Editing an antibody against an M67 family metallopeptidase

The target is an M67 family metallopeptidase from Paenibacillus, possibly just one domain of it.

Target sequence: MDMDRPIILPEPVYRGLIRYCSEQSPCEACGLLLGSEAQGALHMERFVPVPNIAERPKHHFIMDPAALIPFLYPSPGEPAPAGIVHSHPRAAAVPSPEDLATPWSDIPSHWIVSLADPRSPVVRAYRYESGGRKYTELTWRLLRGGSGQAGDAESSVQ

The binder is an antibody Fv with a heavy chain (HC) and a light chain (LC), each numbered sequentially. Residues without a chain label belong to the target.

Starting design: VH: EVQLVESGGGLVQPGGSLRLSCAASGFTLSGSWMHWVRQAPGKGLEWVAVVIIGGSRTNYADSVKGRFTISADTSKNTAYLQMNSLRAEDTAVYYCSRLTFGIGRIGIYWGQGTLVTVSS VL: DIQMTQSPSSLSASVGDRVTITCRASQDINVLYAWYQQKPGKAPKLLIYSADRLESGVPSRFSGSRSGTDFTLTISSLQPEDFATYYCQQINLRLYYSTFGQGTKVEIK

Computed backbone of the complex, before any changes:
């Protein structure tokens, strides 16, 4: 089983992700990274924020299932869910035992954004092992400049 | 393997109370939608209640509102249905059912059921 | 609340027959739909989820479809083990409830 492939995170997606997590602090933020495979790499093309409906959102996250409905029916040719993101407003970007017990253990990547130092966010990505006790850190690269998506117009030449 | 096991069924008099349990194994309850569904003898399936584990959301069928309370204890990986003011029409097999979400798929799992008989 | 009207309530068929069971939702709903098979004394068994997706391990003779508020379960060639009762279900994720159709009993002719 090939467990590690290059993961590419475009700078606009990274900035949007950090902005959203910062705006939700001191509550844990959560959402999806949509991606596609090209040239043997996984490209994270879009961050989709999802409301956190946990009872105690400063310490836990539960993604709102109603916001996930569109992604239960993926459209052909569109990026598919490839990562789950959540933030640690006060803790390091390391999975907690509770994080590892997620019902989403079969998604390819789990991303944690630490805002323990809000001026210096830390973003790490993980693959969780079945059984809820182990994880492997994934390497990812920040891609500065143009992405594979349409530019700011969103009406890209298609 | 994902398993759901109901327990706590039995014979109870009208007006009495009973607490059903749904023990989960092979997964954690957190983030799950847990449902109770019942089936009276010779009748169809009737949805009873839902809880989103770890969330603040519950709901009940009109036939049980005010009498039944759904809850969960994540430390025991168990969901509960507290049934008060029981009536003869509450006699049924009670199933717990789990709804989960994955990429391009949902999971729907059922227990084997536990029989509740309300009779004098 | 959304009502699910299932028809027919029963039907008789022979092995090899094509069987069609329908459910109609009382209003246009953007929710999850499922079909179940149930045999006496057993828990319901999931056949179809998300209106038209076959559950793992379910024979390909079962299929589901949706047209507006109408949901259809089809058994393309009925087998002896398919004589059972079938239920449709809707799951409303926005309002946190679910309803079932009243069931269709499929009997040997």
């Amino acid at each position: 089983m090939d467990m590690d492939r290059p993961i590419i995170l475009p700078e606009p997606v990274y900035r949007g992700l950090i902005r959203y997590c910062s705006e939700q602090s001191p509550c844990e933020a959560c959402g999806l990274l949509l991606g596609s495979e090209a040239q043997g790499a996984l490209h994270m093309e879009r961050f989709v924020p999802v409301p956190n409906i946990a009872e105690r959102p400063k310490h836990h996250f539960i993604m709102d299932p109603a916001a996930l409905i569109p992604f239960l029916y993926p459209s052909p040719g569109e990026p598919a869910p490839a990562g789950i993101v959540h933030s640690h407003p006060r803790a390091a970007a390391v999975p907690s035992p509770e994080d590892l017990a997620t019902p989403w253990s079969d998604i390819p990547s789990h991303w944690i954004v630490s805002l323990a130092d809000p001026r210096s966010p830390v973003v790490r990505a993980y693959r969780y092992e079945s059984g809820g006790r182990k994880y492997t850190e994934l390497t990812w690269r920040l891609l500065r400049g143009g992405s594979g998506q349409a530019g700011d117009a969103e009406s890209s030449v298609q | 393997e994902v398993q759901l096991v109901e327990s706590g069924g039995g014979l109870v008099q009208p007006g009495g109370s009973l607490r059903l349990s749904c023990a989960a194994s092979g997964f954690t309850l957190s983030g799950s939608w847990m449902h109770w569904v019942r089936q009276a003898p010779g009748k169809g399936l009737e949805w009873v209640a839902v809880v989103i584990i770890g969330g603040s959301r519950t709901n009940y069928a009109d036939s049980v509102k005010g009498r039944f309370t759904i809850s969960a204890d994540t430390s025991k990986n168990t969901a509960y249905l507290q049934m008060n003011s029981l009536r003869a029409e509450d006699t049924a097999v009670y199933y717990c059912s789990r709804l989960t979400f994955g990429i391009g798929r949902i999971g729907i799992y059922w227990g084997q059921g536990t029989l509740v008989t309300v009779s004098s | 609340d959304i009502q699910m009207t299932q028809s027919p309530s029963s039907l008789s068929a022979s092995v090899g027959d094509r069987v069609t069971i329908t459910c109609r939702a009382s209003q246009d709903i953007n929710v999850l739909y499922a079909w179940y098979q149930q045999k006496p004394g057993k828990a319901p068994k999931l056949l179809i989820y998300s209106a038209d997706r076959l559950e793992s391990g379910v024979p390909s003779r079962f299929s589901g479809s949706r047209s507006g508020t109408d949901f259809t379960l089809t058994i393309s060639s009925l087998q002896p083990e398919d004589f059972a009762t079938y239920y449709c279900q809707q799951i409303n994720l926005r309002l946190y409830y679910s309803t079932f159709g009243q069931g269709t009993k499929v009997e040997i002719k």

The site includes helical Pro65, Ala66, Ile69 and Leu72, strand residue Pro81, and loops bearing Ile53, Ile62, Asp64, Tyr73, Pro74, Pro103, Trp104 and Asp106. Every structure and change in binding here is computed, not measured. Each variant is built on the incumbent, the best design so far, and replaces it only if predicted to bind better.

Problem. HC Ile52, in CDR-H2, grazes Ile53. Is HC I52V predicted to weaken or strengthen association with the target?

Solution. Neither, so the starting design stays. Valine grazes Ile53 too, suggesting that the extra carbon contributes little here.

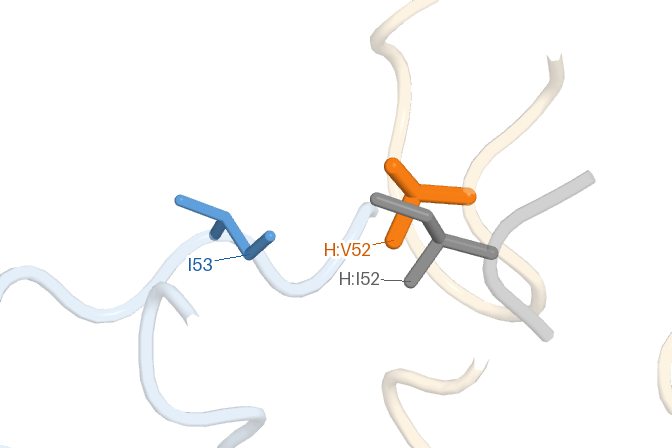
HC I52V beside Ile53, with the old side chain gray, the new one orange and the target's residues blue. In every panel, a dashed line is a polar contact in that particular model; only those that persist from model to model count as bonds in the text.

Problem. HC Gly54, in CDR-H2, lightly touches Ala54, Glu55 and Ile62. Evaluate HC G54L: a better, worse or equivalent binder in the model?

Solution. Equivalent in the model, and not kept. Leucine rests against Ile62, so a side chain fits, but this hydrophobic contact apparently brings no net gain.

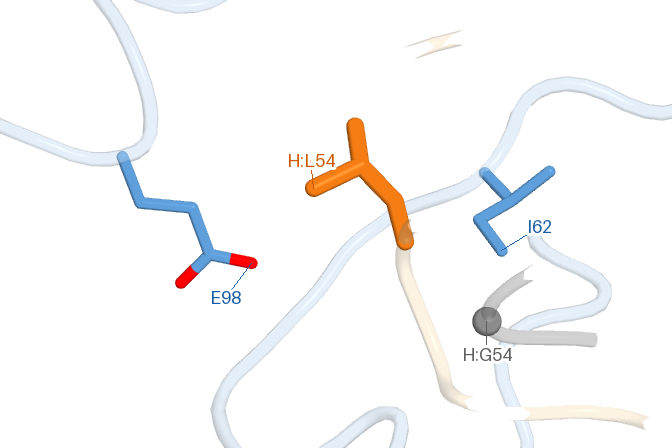
HC G54L with Ile62 and Glu98.

Problem. In CDR-H3, HC Thr100 has no steady target contact, while HC Ile103 packs against Pro81 and Ile107. Choose one label for the predicted effect of HC T100Q with HC I103V: beneficial, detrimental or neutral.

Solution. Strongly beneficial by prediction, and both edits enter the incumbent. The glutamine brushes Pro103, the valine keeps Pro81 but gives up Ile107, and HC Phe101 gains Ile69. A smaller side chain may let the loop settle better, though neither edit can be credited alone.

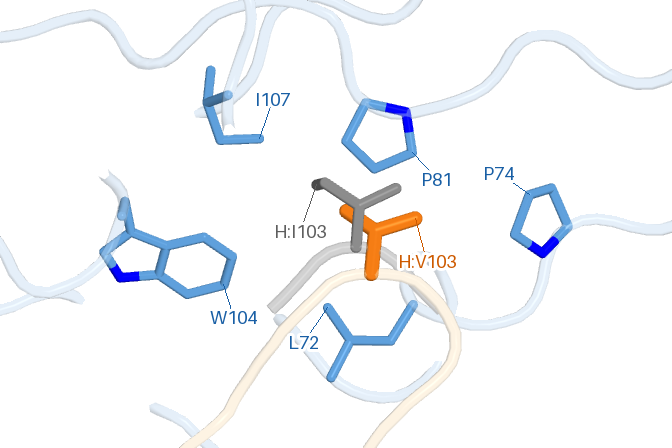
HC I103V among Leu72, Pro74, Pro81, Trp104 and Ile107.

Problem. HC Ser56, in CDR-H2, makes a backbone-to-backbone hydrogen bond with Ile53 and lies against Glu55. HC Gly104, in CDR-H3, makes the same kind of bond with Leu72. Going by predicted binding, would I regret ordering HC S56N with HC G104V?

Solution. Probably; predicted binding gets worse. Asparagine preserves serine's contacts, but valine trades the Leu72 bond for a backbone hydrogen bond to Asp106. HC Gln100 gains packing on Pro103 and HC Gly102 a bond to Tyr73, while LC Ser50 loses its Tyr73 bond. The branched valine may rearrange CDR-H3, although the pairing leaves the cause open.

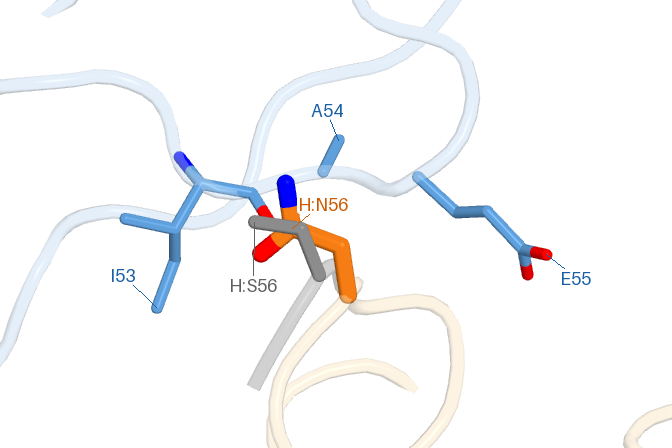
HC S56N with Ile53, Ala54 and Glu55.

Problem. HC Gly55, in CDR-H2, skims Ile53, Ala54, Glu55 and Ile62. Should we expect HC G55I to weaken or strengthen the association?

Solution. It is predicted to weaken it greatly. Isoleucine packs against Ile62, but the pose shifts. HC Gly54 loses its backbone bond with Glu55, HC Phe101 leaves Pro65, and LC Ser50 loses its bond to Tyr73. Branching so near the backbone may suit this turn poorly.

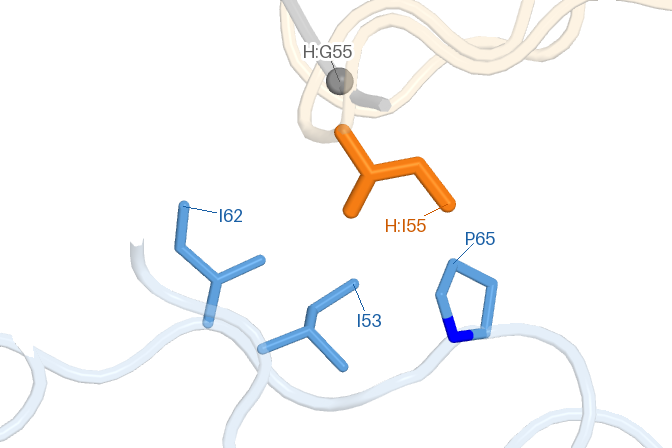
HC G55I with Ile53, Ile62 and Pro65, the old binder laid onto the new pose.

Problem. In the incumbent, HC Gly54 shares a backbone hydrogen bond with Glu55. Evaluate HC G54S: is the predicted binder better, worse or equivalent?

Solution. Much worse, by prediction. The model cannot place this variant with confidence. Since the larger leucine was tolerated in the starting design, simple crowding seems unlikely, and the contacts offer no explanation.

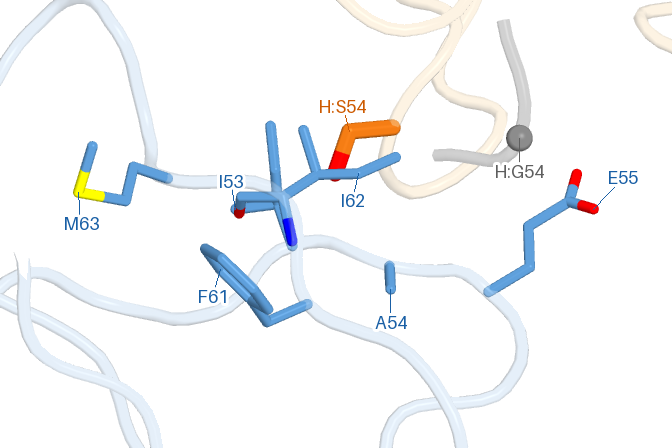
HC G54S on the earlier pose, with Ile53, Ala54, Glu55, Phe61, Ile62 and Met63.

Problem. LC Leu32, in CDR-L1, sits against Ile69. Label the computed effect of LC L32Y: beneficial, detrimental or neutral.

Solution. Neutral as computed, so leucine stays. Tyrosine only brushes Tyr73, HC Phe101 loses Ile69, and LC Leu93 loses Pro65 and Ala66. The contacts do not explain why these losses cost so little.

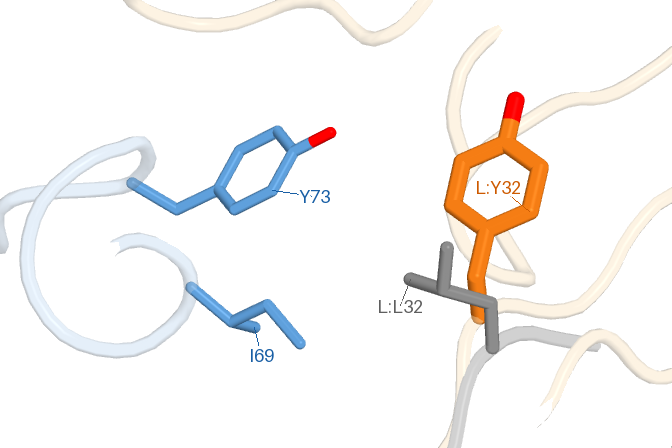
LC L32Y with Ile69 and Tyr73.

Problem. HC Ile52 now packs against Ile53 and Pro65, and LC Tyr96, in CDR-L3, hydrogen-bonds to Asp64. On predicted binding, is HC I52F with LC Y96W an order I'd regret?

Solution. Very likely; predicted binding falls sharply. Phenylalanine adds Ile62 to the old contacts, and HC Ser56 gains a bond to Glu55. Tryptophan, lacking the hydroxyl, gives up Asp64 and leans on Ile53, while HC Gly104 loses its Leu72 bond. Extra aromatic bulk apparently cannot replace these hydrogen bonds, though either edit could be responsible.

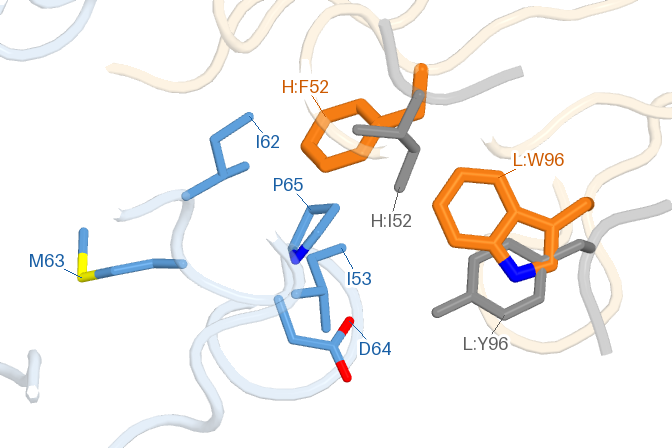
HC I52F and LC Y96W with Ile53, Ile62, Met63, Asp64 and Pro65.

Problem. HC Arg57, in CDR-H2, lies against Ile53. LC Ser50, in CDR-L2, both touches and hydrogen-bonds to Tyr73. Does HC R57E with LC S50A weaken or strengthen the modelled association?

Solution. It weakens it in the model. Glutamate finds no steady partner, alanine touches Tyr73 but has no hydroxyl to bond with, and HC Phe101 loses Ile69. Each edit removes an interaction, so both may contribute.

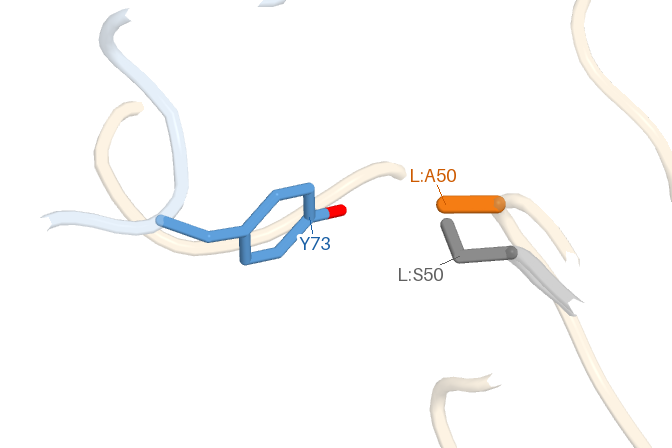
LC S50A beside Tyr73.

Problem. HC Gly54 still makes its backbone bond with Glu55. Evaluate HC G54E: a better, worse or equivalent binder by prediction?

Solution. A better predicted binder, and the new incumbent. The pose shifts, and glutamate gives up Glu55 to pack against Ile62 and Pro103. HC Gly102 and HC Arg105 gain backbone hydrogen bonds to Tyr73, and LC Asn30 reaches Ala66. Meanwhile HC Phe101 and LC Leu93 leave Pro65, and LC Ser50 loses its Tyr73 bond. No salt bridge appears, so the gain may come from the new seating, with a reach to Pro103 that neither leucine nor serine showed.

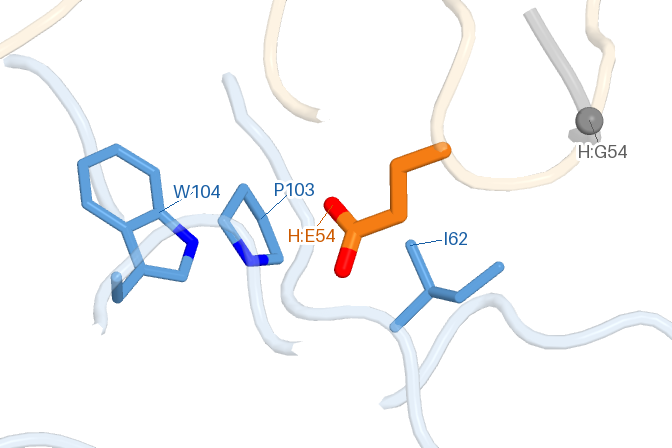
HC G54E with Ile62, Pro103 and Trp104, the old binder laid onto the new pose.

Problem. In CDR-H3, HC Phe101 packs against Ile69 and Trp104, while HC Gly104 and HC Arg105 make backbone bonds to Leu72 and Tyr73 respectively. Choose a label for the predicted effect of HC F101G, HC G104S and HC R105G together: beneficial, detrimental or neutral.

Solution. Severely detrimental by prediction, with no reliable placement on the target. Removing the ring and adding two glycines plausibly costs both hydrophobic packing and loop rigidity, but the edits cannot be separated.

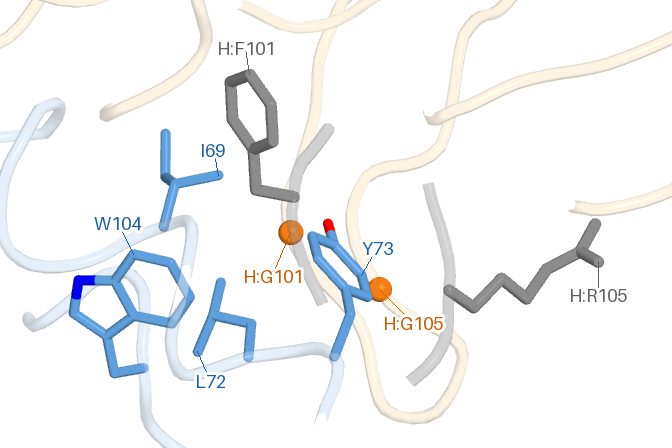
HC F101G and HC R105G on the earlier pose, with Ile69, Leu72, Tyr73 and Trp104.

Problem. HC Gly55 now just grazes Ile62. Would I regret ordering HC G55Y, as far as predicted binding goes?

Solution. No, predicted binding improves, and this becomes the incumbent. Tyrosine covers Ile62 and Pro65, and LC Tyr49 and LC Ser50 close on Tyr73, although HC Glu54 releases Ile62 and HC Ile106 eases off Tyr73. A flat ring may span this nonpolar patch better than branched isoleucine, though isoleucine was tried before HC G54E changed the pose.

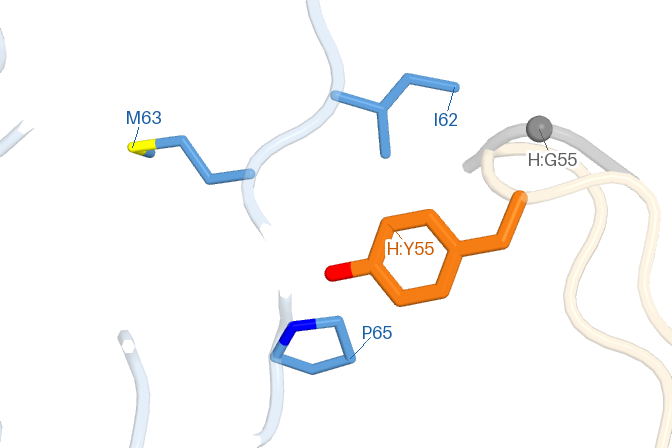
HC G55Y with Ile62, Met63 and Pro65.

Problem. HC Phe101 rests on Ile69, and LC Leu32 now on Tyr73. LC Arg94, in CDR-L3, forms a salt bridge with Asp64 and touches Ala66. Are HC F101E, LC L32I and LC R94K together predicted to weaken or strengthen the association?

Solution. They weaken the predicted association greatly, and no trustworthy pose emerges. A carboxylate against nonpolar Ile69 is a likely cost. Lysine also keeps arginine's charge without its forked hydrogen-bonding group, so the blame stays shared.

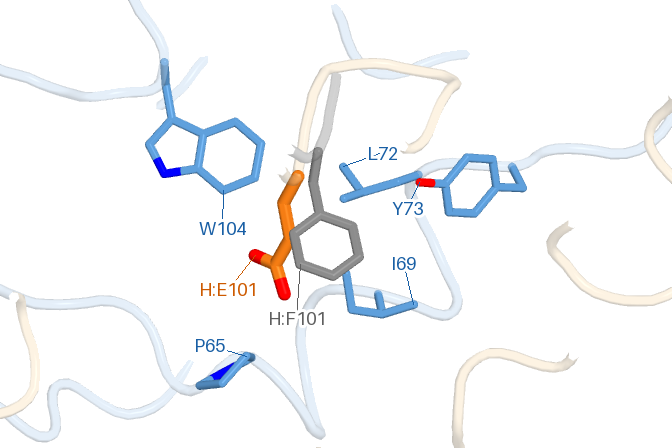
HC F101E among Pro65, Ile69, Leu72, Tyr73 and Trp104.

Problem. HC Ile106, in CDR-H3, brushes Tyr73, while LC Leu32 and framework residue LC Tyr49 pack against it. Evaluate HC I106Y with LC L32I and LC Y49S: better, worse or equivalent in the model?

Solution. A far worse binder in the model. The new tyrosine packs against Tyr73 and makes a backbone bond to it, but the isoleucine only grazes Ile69 and the serine has no steady contact. LC Ser50 leaves Tyr73, LC Arg53 loses its bond to Pro74's backbone, and LC Tyr96 leaves Pro65. HC Tyr55 gains a bond to Met63's backbone and LC Leu93 gains Pro65, yet these apparently cannot offset the LC's loosened hold around Tyr73.

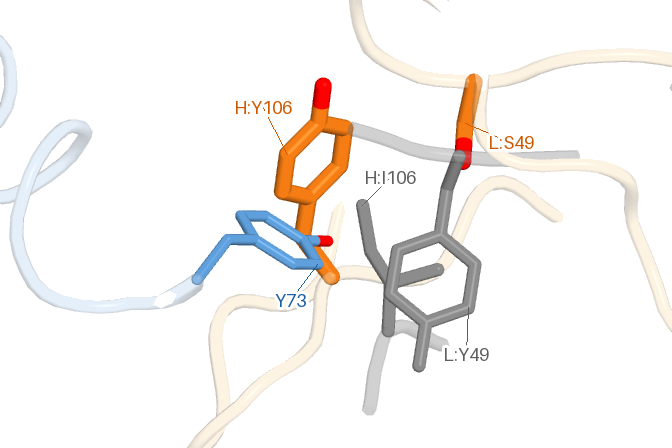
HC I106Y and LC Y49S around Tyr73.

Problem. HC Gly104 bonds to Leu72's backbone, LC Leu32 touches Tyr73, and LC Arg94 pairs with Asp64 beside Ala66. Label the computed effect of HC G104R, LC L32G and LC R94E together: beneficial, detrimental or neutral.

Solution. Strongly detrimental as computed, and the docking becomes uncertain. Glutamate would face the like charge of Asp64, and glycine removes a side chain from Tyr73. Both are plausible causes, but no edit is isolated.

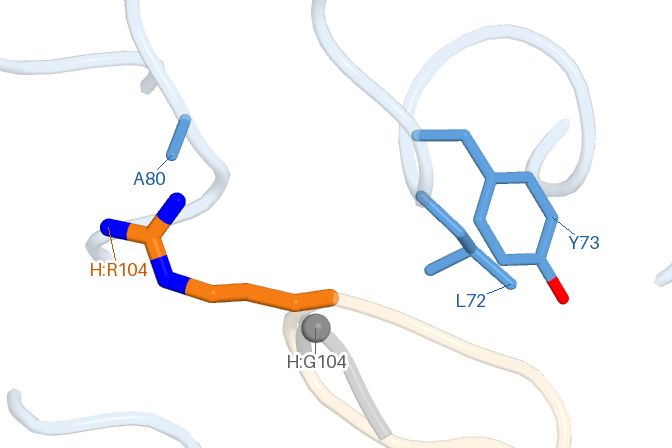
HC G104R with Leu72, Tyr73 and Ala80.

Problem. HC Gly102, in CDR-H3, skims Leu72, Tyr73 and Trp104. HC Gly104 bonds to Leu72's backbone, and LC Leu32 touches Tyr73. By predicted binding, would I regret ordering HC G102R with HC G104R and LC L32Y?

Solution. No, predicted binding improves, and all three edits are kept. HC Arg102 forms a salt bridge with Asp106 and a backbone bond to Tyr73. HC Arg104 preserves the Leu72 bond and lies against Pro74, while LC Tyr32 has no steady contact. The arginines probably supply the gain, though neither is tested alone. Evidently HC G104R can be accommodated, which points toward the LC edits in the previous variant.

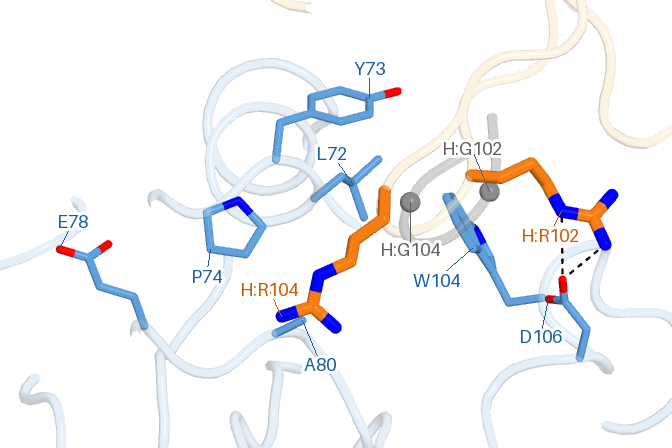
HC G102R and HC G104R with Leu72, Tyr73, Pro74, Glu78, Ala80, Trp104 and Asp106.

This last incumbent is the best design overall, with a confidently modelled interface and far better predicted binding than the start. It carries HC G54E, G55Y, T100Q, G102R, I103V and G104R, plus LC L32Y.

Final design: VH: EVQLVESGGGLVQPGGSLRLSCAASGFTLSGSWMHWVRQAPGKGLEWVAVVIIEYSRTNYADSVKGRFTISADTSKNTAYLQMNSLRAEDTAVYYCSRLQFRVRRIGIYWGQGTLVTVSS VL: DIQMTQSPSSLSASVGDRVTITCRASQDINVYYAWYQQKPGKAPKLLIYSADRLESGVPSRFSGSRSGTDFTLTISSLQPEDFATYYCQQINLRLYYSTFGQGTKVEIK

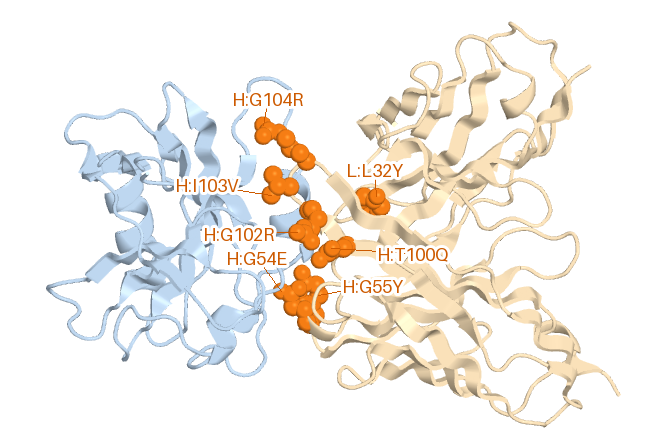
The whole final complex, with the target pale blue, the binder pale orange and changed side chains as orange spheres.

What does this target want? The predictions favor covering its nonpolar patch with rings: HC Trp33 and LC Tyr96 on Pro65, HC Tyr55 across Ile62 and Pro65, and HC Phe101 on Ile69. LC Leu93 adds hydrophobic packing on Ala66 and Ile69, HC Val103 meets Pro81, and HC Glu54 reaches Pro103. Around Leu72, Tyr73 and Pro74, they favor backbone hydrogen bonds from CDR-H3, supported by LC Tyr49, Ser50 and Arg53. The acidic residues suit arginine: LC Arg94 at Asp64, and HC Arg102 and Arg105 at Asp106.

The predictions disfavor serine at HC 54 and, in the earlier pose, isoleucine at HC 55. Less certainly, since these edits came in groups, they argue against removing the HC Phe101 ring, replacing LC Arg94, enlarging HC 52 and LC 96 together, or stripping the LC side chains around Tyr73. Throughout, a new contact is worth judging alongside whatever it displaces.